# Side-chain preferences of a minibinder against a SnoaL-like protein

A helix-borne histidine stands out in the binding site of this SnoaL-like domain-containing protein from Sphingomonadales: both the second helix and the C-terminal tail of a 65-residue minibinder converge on it.

Target sequence: MSAEAALRRTAERYALGADRRDKTLWREVLADDVEITGPGFAIVGREANLGSIDHLAHAFKATRHVVHDQDVTVEGDTARGETRSTAEHRMTGPDGRDLLLVWAIRYQDCWRREGESWKFTRRALIVDWEELRPVGDVGGGAA

Starting binder: PSPELEKIRQELIEQAKGLEGYPRDLILYFLNNATFDESAKKKAIEMVEAAKKGDKFTLGTFFSV

Predicted structure:
Amino acid sequence: MSAEAALRRTAERYALGADRRDKTLWREVLADDVEITGPGFAIVGREANLGSIDHLAHAFKATRHVVHDQDVTVEGDTARGETRSTAEHRMTGPDGRDLLLVWAIRYQDCWRREGESWKFTRRALIVDWEELRPVGDVGGGAA
Amino acid sequence: PSPELEKIRQELIEQAKGLEGYPRDLILYFLNNATFDESAKKKAIEMVEAAKKGDKFTLGTFFSV
């Protein structure tokens, strides 16, 4: 597997870990010293960042992180670049309606190779825009 | 973090301990694990205020990955 393919796989497994509420997947893709940042937060450490999985599980009925394109530079055992993503968050609005919160994300990413895999050492979320729209289940009827 | 920021972080921890359920757990997680600078202070204050109002929707949207 090329280094570029492995970097994409790490981003895809991060997304699956978040969406499946899978802390084991996150332990496999996050370096021990990872920093994850976004609007108004920065959390350092693999184990510290696993608590974000618990937040997703409680705050949202479901999430779906879609990995789009990456633009990366590999230099030996480190890499950096940008991963574009769409993150969908299913949630109940104040009036009881099902809503979809959508983030257009550019992750500013750094990786380090650890054995046969590449792990995140940094992910900085830039949210370029968001949408909030009604949503429903397939074949869902009236409330 | 400055001594002033650390004092504020501790005060917010005590306020969060007075909450229950998921709002309490989220806010304590953030206060105990996020780098506490001026931006994190602002966010933590807003989270506590949303939790006190019972505003689960707003609280849920403060943080994602």

That histidine, target H55, meets binder Y22, L26, G60 and F63. All structures here are computational estimates rather than measurements, as is every gain, loss or neutral effect. Each variant is made from, and compared with, the best design so far, called the incumbent. Replacements are always in the binder.

## 1. S64→W

In the tail, S64→W is predicted to be a neutral change. Serine hydrogen-bonds to target H89 and rests against W103, whereas tryptophan gives up H89 and lies against target W103 and L125. New nonpolar contact may offset the lost bond. The starting design remains the incumbent.

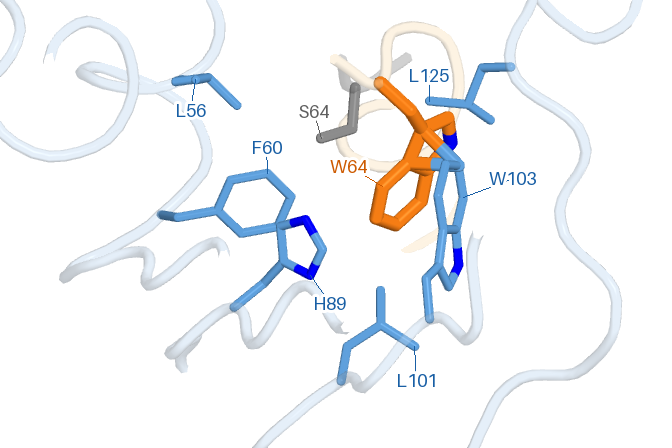
S64→W near target H89, W103 and L125, with the old side chain gray, the new one orange and target residues blue. Here and below, any dashes link polar atoms that lie close in one sampled model; a bond that most other predictions lack is treated as absent in the text.

## 2. A40→I

With A40→I, the binder is expected to grip the target far less well. This helix 3 alanine only grazes target G40, and the isoleucine variant cannot be placed reliably. A β-branched side chain may crowd the spot or strain the helix. Alanine stays.

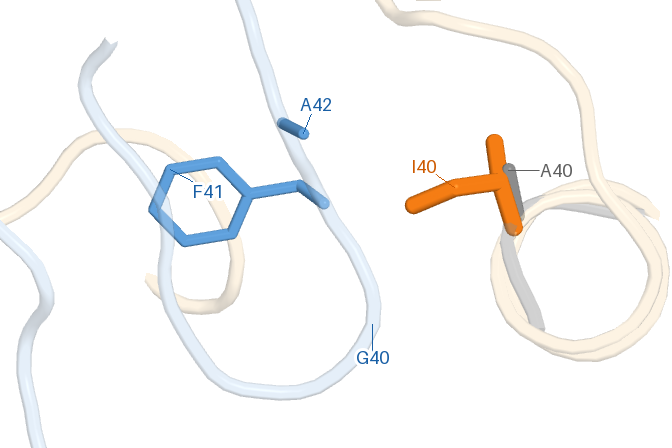
A40→I laid onto the incumbent's pose, beside target G40, F41 and A42.

## 3. N33→Q

N33→Q merits attention because it impairs predicted binding. In helix 2, asparagine touches target A48, while the longer glutamine reaches target F41 and the backbone of A42. The backbone pairing with target A42 also moves from binder T35 to A34, suggesting an unfavorable shift along the strand. Asparagine is retained.

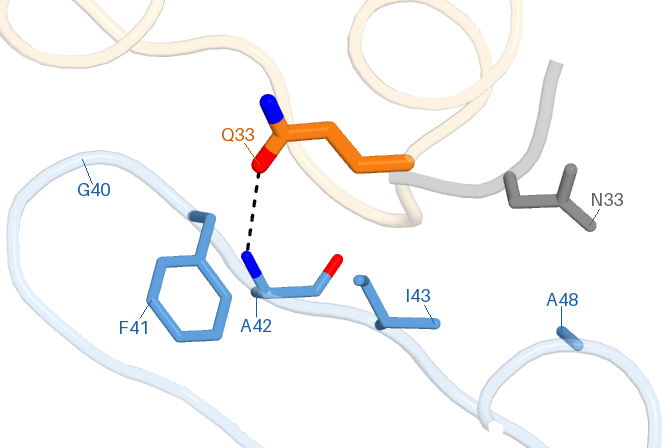
N33→Q among target F41, A42 and A48.

## 4. A40→Q and F57→W

Spanning helices 3 and 4, A40→Q with F57→W gives a far weaker binder in the model. Glutamine settles against target G40 and F41. Tryptophan keeps the phenylalanine's partners, target M91, G93, P94, L99 and L132, and adds T92. These contacts do not explain the loss, and neither replacement is kept.

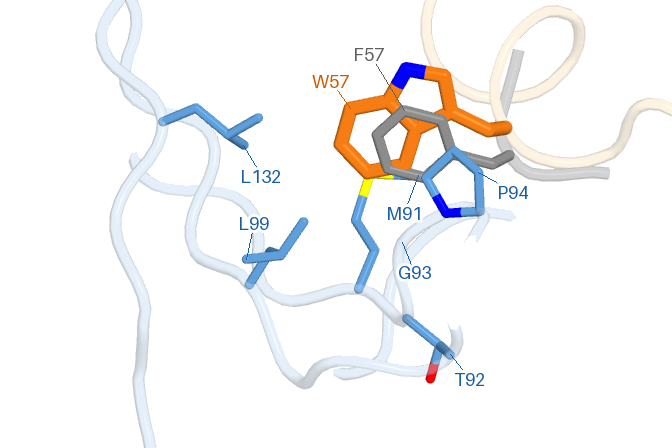
F57→W beside target M91, T92, P94, L99 and L132.

## 5. F63→V

With F63→V, the computed grip is far weaker. The tail phenylalanine lies against target F41, I43, S52 and H55, and the valine variant has no dependable bound arrangement. Valine is probably too short to bridge these strand and helix residues, so phenylalanine stays.

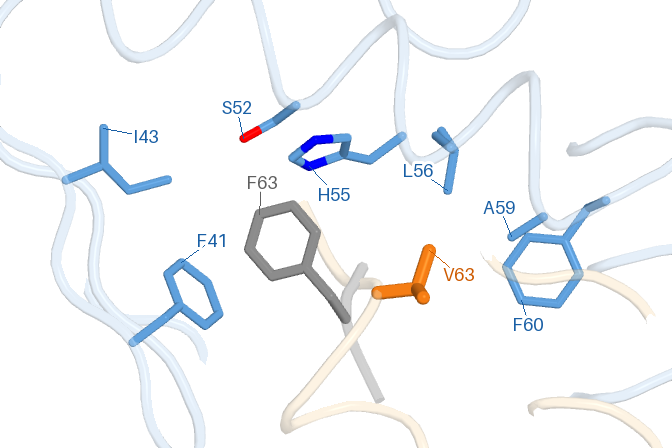
F63→V with target F41, I43, S52 and H55.

## 6. Y29→W

Y29→W is of interest because it improves predicted binding. Like tyrosine, tryptophan at this helix 2 position covers target I43 and G51 and hydrogen-bonds to the backbone of A48. It trades hydrogen bonding to target S52 for packing, and binder T35 gains a bond to the target A42 backbone. The broader ring plausibly suits the flat surface that a glycine leaves on a helix. This variant becomes the incumbent.

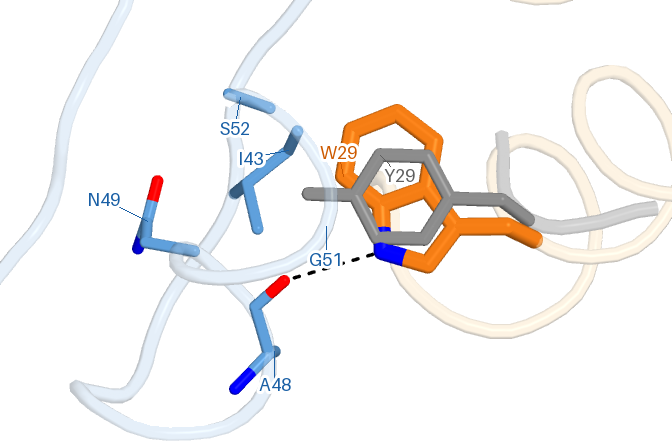
Y29→W against target I43, A48, G51 and S52.

## 7. Y22→M and F63→R

Removing two aromatic rings, Y22→M with F63→R yields a far poorer predicted binder. Methionine keeps target H58 but loses H55. Arginine still touches target H55, but loses the backbone hydrogen bond to it and the packing against F41 and S52. Placing a charge where the phenyl ring sat is probably costly, although the two effects cannot be separated. Both are discarded.

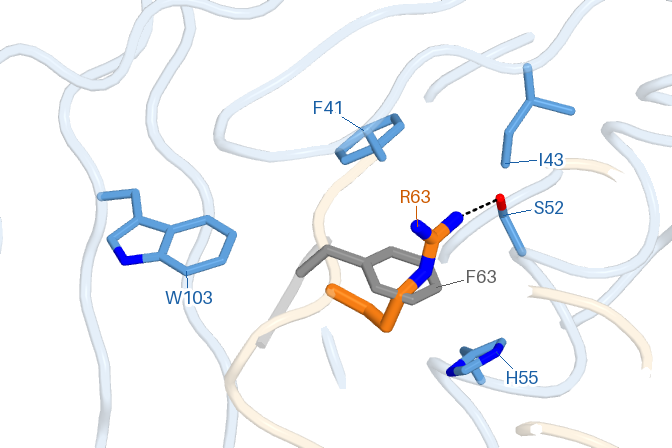
F63→R near target F41, S52, H55 and W103.

## 8. L26→F and K43→T

With L26→F and K43→T, the binder is predicted to hold the target better. Phenylalanine, like leucine, contacts target H55 and may offer the imidazole a better-matched face. In helix 3, threonine preserves lysine's contact with target G40 but hydrogen-bonds to that residue's backbone instead of P39's. Either replacement could be responsible, and both pass into the new incumbent.

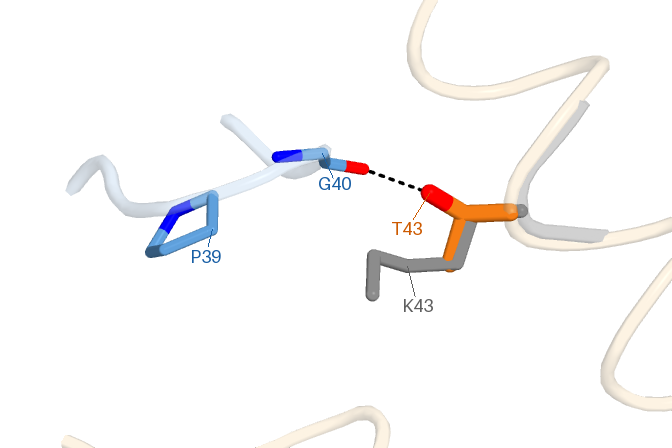
K43→T beside target P39 and G40.

## 9. F26→Q and S39→H

In helices 2 and 3, F26→Q with S39→H is computed to make a much worse binder. The partners are unchanged: position 26 meets target H55, and position 39 only brushes target G40. Losing a hydrophobic face against the histidine is a plausible cause, but the contacts do not establish it. The incumbent stands.

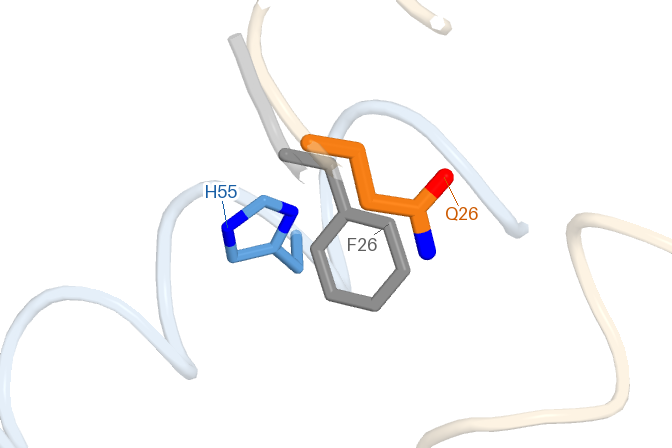
F26→Q against target H55.

## 10. F26→K and V65→D

With F26→K and V65→D, the modelled grip weakens greatly. Lysine remains against target H55. The terminal valine sits among target W26, F41 and S52, whereas aspartate leaves them, hydrogen-bonds to target H65 and H89, and loses its backbone bond to Y107. The new polar contacts apparently cannot repay exchanging two hydrophobic residues for charged ones. Neither is adopted.

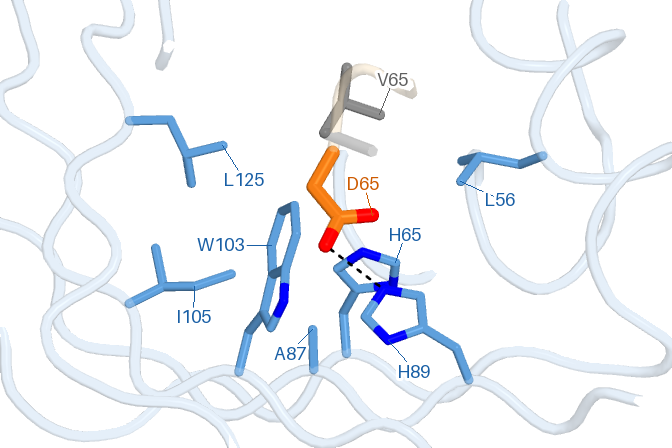
V65→D among target H65, H89, W103 and L125.

## 11. S39→K

S39→K deserves a look because it leaves predicted binding about the same. Lysine, like serine, scarcely reaches target G40, which may explain why the extra length and charge are tolerated. An added hydrogen bond from binder T35 to the target A42 backbone brings no evident benefit. Serine stays.

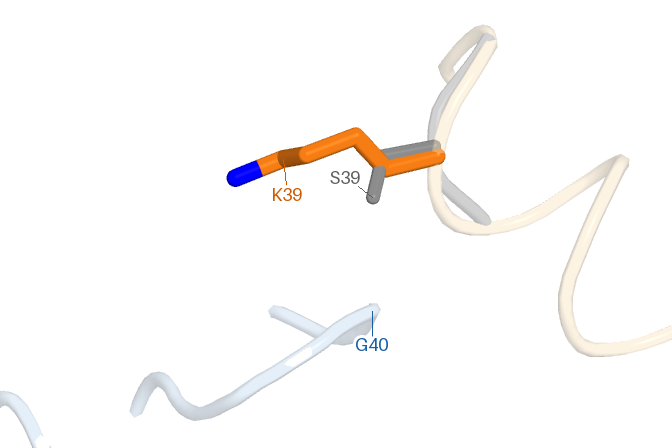
S39→K near target G40.

## 12. W29→Y

A return to the starting residue, W29→Y, is expected to give a worse binder. Tyrosine hydrogen-bonds to the backbone of target S52 but loses tryptophan's packing against that residue. As in variant 6, ring coverage seems to matter more here than an additional polar bond. Tryptophan is retained.

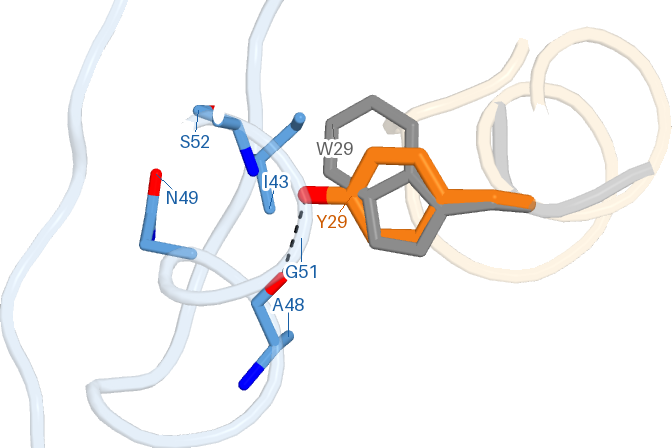
W29→Y against target I43, A48, G51 and S52.

## 13. Y22→Q and F57→M

With Y22→Q and F57→M, the predicted hold is weaker. Tyrosine lies along target D54, H55 and H58 and hydrogen-bonds to H55, while glutamine reaches only H58. Methionine keeps target M91 and P94 but releases G93, L99 and L132. Either shrunken patch could account for the decline, and both rings stay.

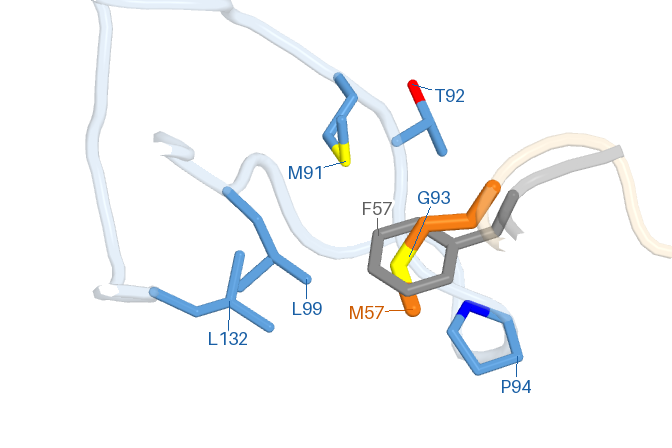
F57→M with target M91, G93, P94, L99 and L132.

## 14. T61→D and V65→I

T61→D with V65→I is instructive because it severely impairs computed binding. Threonine in helix 4 rests on target M91 and L101, nonpolar partners ill suited to aspartate, which makes no lasting contact. Isoleucine preserves the backbone bonds to target Y14 and Y107 but exchanges F41 for L56. Binder W29 and F57 also lose contacts, so the disturbance seems to spread. Neither replacement can be blamed alone, and neither is kept.

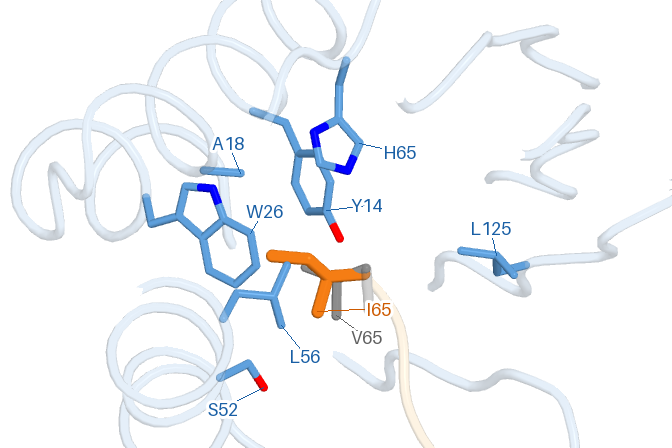
V65→I among target Y14, W26, S52 and L56.

## 15. A40→K and F57→Y

Adding a charge and a hydroxyl, A40→K with F57→Y produces a far weaker predicted binder. Lysine extends over target G40, F41 and A42, while binder T43 loses its bond to the target G40 backbone. Tyrosine loses target L99 and L132, perhaps because its hydroxyl is a poor neighbor for leucines. Either change may contribute, and the incumbent is unchanged.

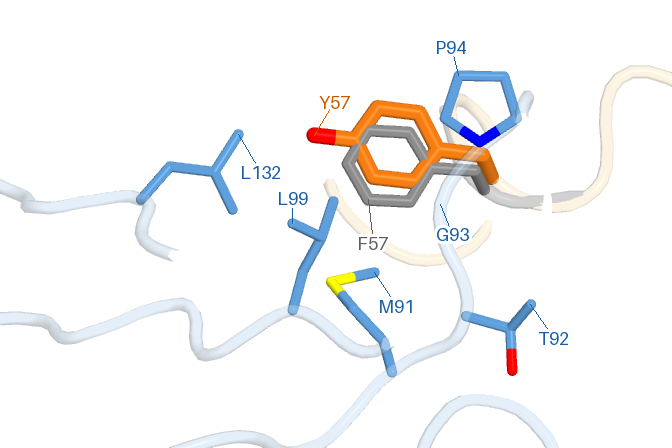
F57→Y beside target M91, P94, L99 and L132.

## 16. A40→Y

With A40→Y, the binder is modelled to grip less well. Tyrosine touches target G40, F41 and A42, far more than alanine does, so the contacts alone do not account for the decline. A small residue may let helix 3 sit closer to the target. Alanine is kept.

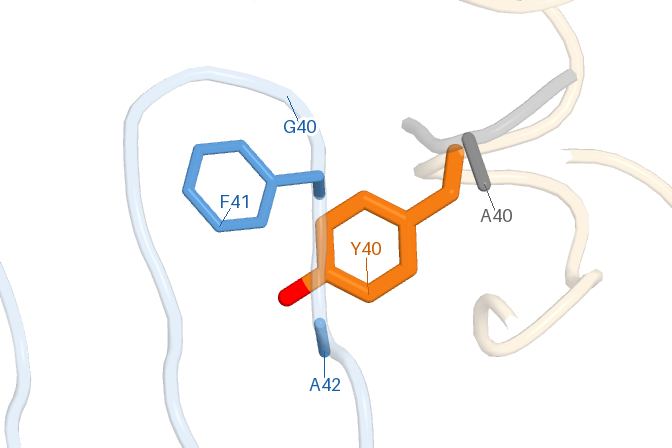
A40→Y against target G40, F41 and A42.

## 17. F62→K

F62→K is worth noting because it hardly moves predicted binding. This helix 4 phenylalanine only skims target P39, and lysine finds no persistent partner. Unlike its binder neighbor F63, the ring appears dispensable to the interface. The replacement is not carried forward.

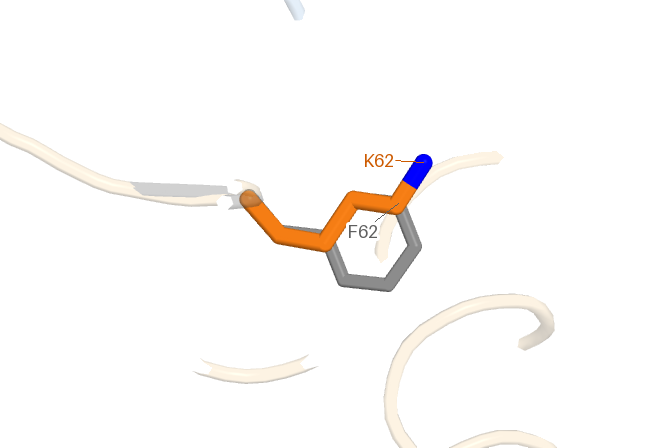
F62→K, with no target residue near enough to be drawn.

## 18. W29→Y and N33→G

One turn apart on helix 2, W29→Y and N33→G together give a far worse predicted binder. The incumbent's residues both engage target A48, but this variant cannot be positioned with confidence. Tyrosine alone costs less in variant 12, which suggests that glycine adds to the damage, perhaps by removing a contact and loosening the helix. Both are rejected.

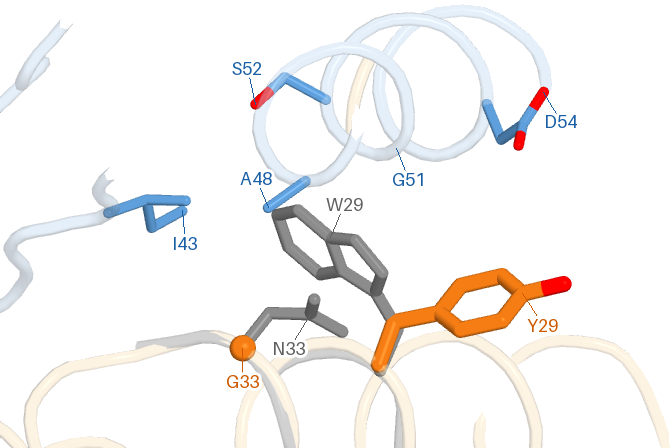
W29→Y and N33→G laid onto the incumbent's pose, near target I43, A48, G51 and S52.

## The best design and what the target favors

The best design is variant 8, which carries L26→F, Y29→W and K43→T. It is predicted to bind far better than the starting design, and its interface is modelled with confidence.

Final binder: PSPELEKIRQELIEQAKGLEGYPRDFILWFLNNATFDESAKKTAIEMVEAAKKGDKFTLGTFFSV

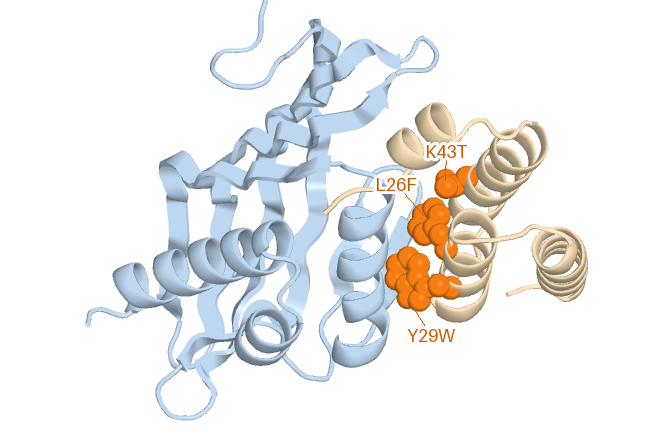
The whole final complex, with the target pale blue, the binder pale orange and the side chains of L26→F, Y29→W and K43→T as orange spheres.

The predictions favor aromatic rings around target H55, supplied by binder Y22, F26 and F63, and a tryptophan at position 29 over target I43, G51 and S52. Binder F57 and T61 suit the largely nonpolar patch around target M91. A terminal valine fits against target W26 while its backbone bonds to target Y14 and Y107. Along the target segment from G40 to A48, the preferred arrangement has binder F30 and N33 packing, T35 pairing backbones and T43 providing a hydrogen bond. The evidence is most direct for binder positions 29, 33 and 63, since the others here change only in pairs or not at all.

The predictions disfavor enlarging binder A40, shrinking F63, and exchanging N33 for glutamine or, probably, glycine. Variants with a charge at position 26, 61, 63 or 65 also fare poorly, though each carries a second replacement. Positions 39, 62 and 64 tolerate the replacements tried and appear to offer the most freedom.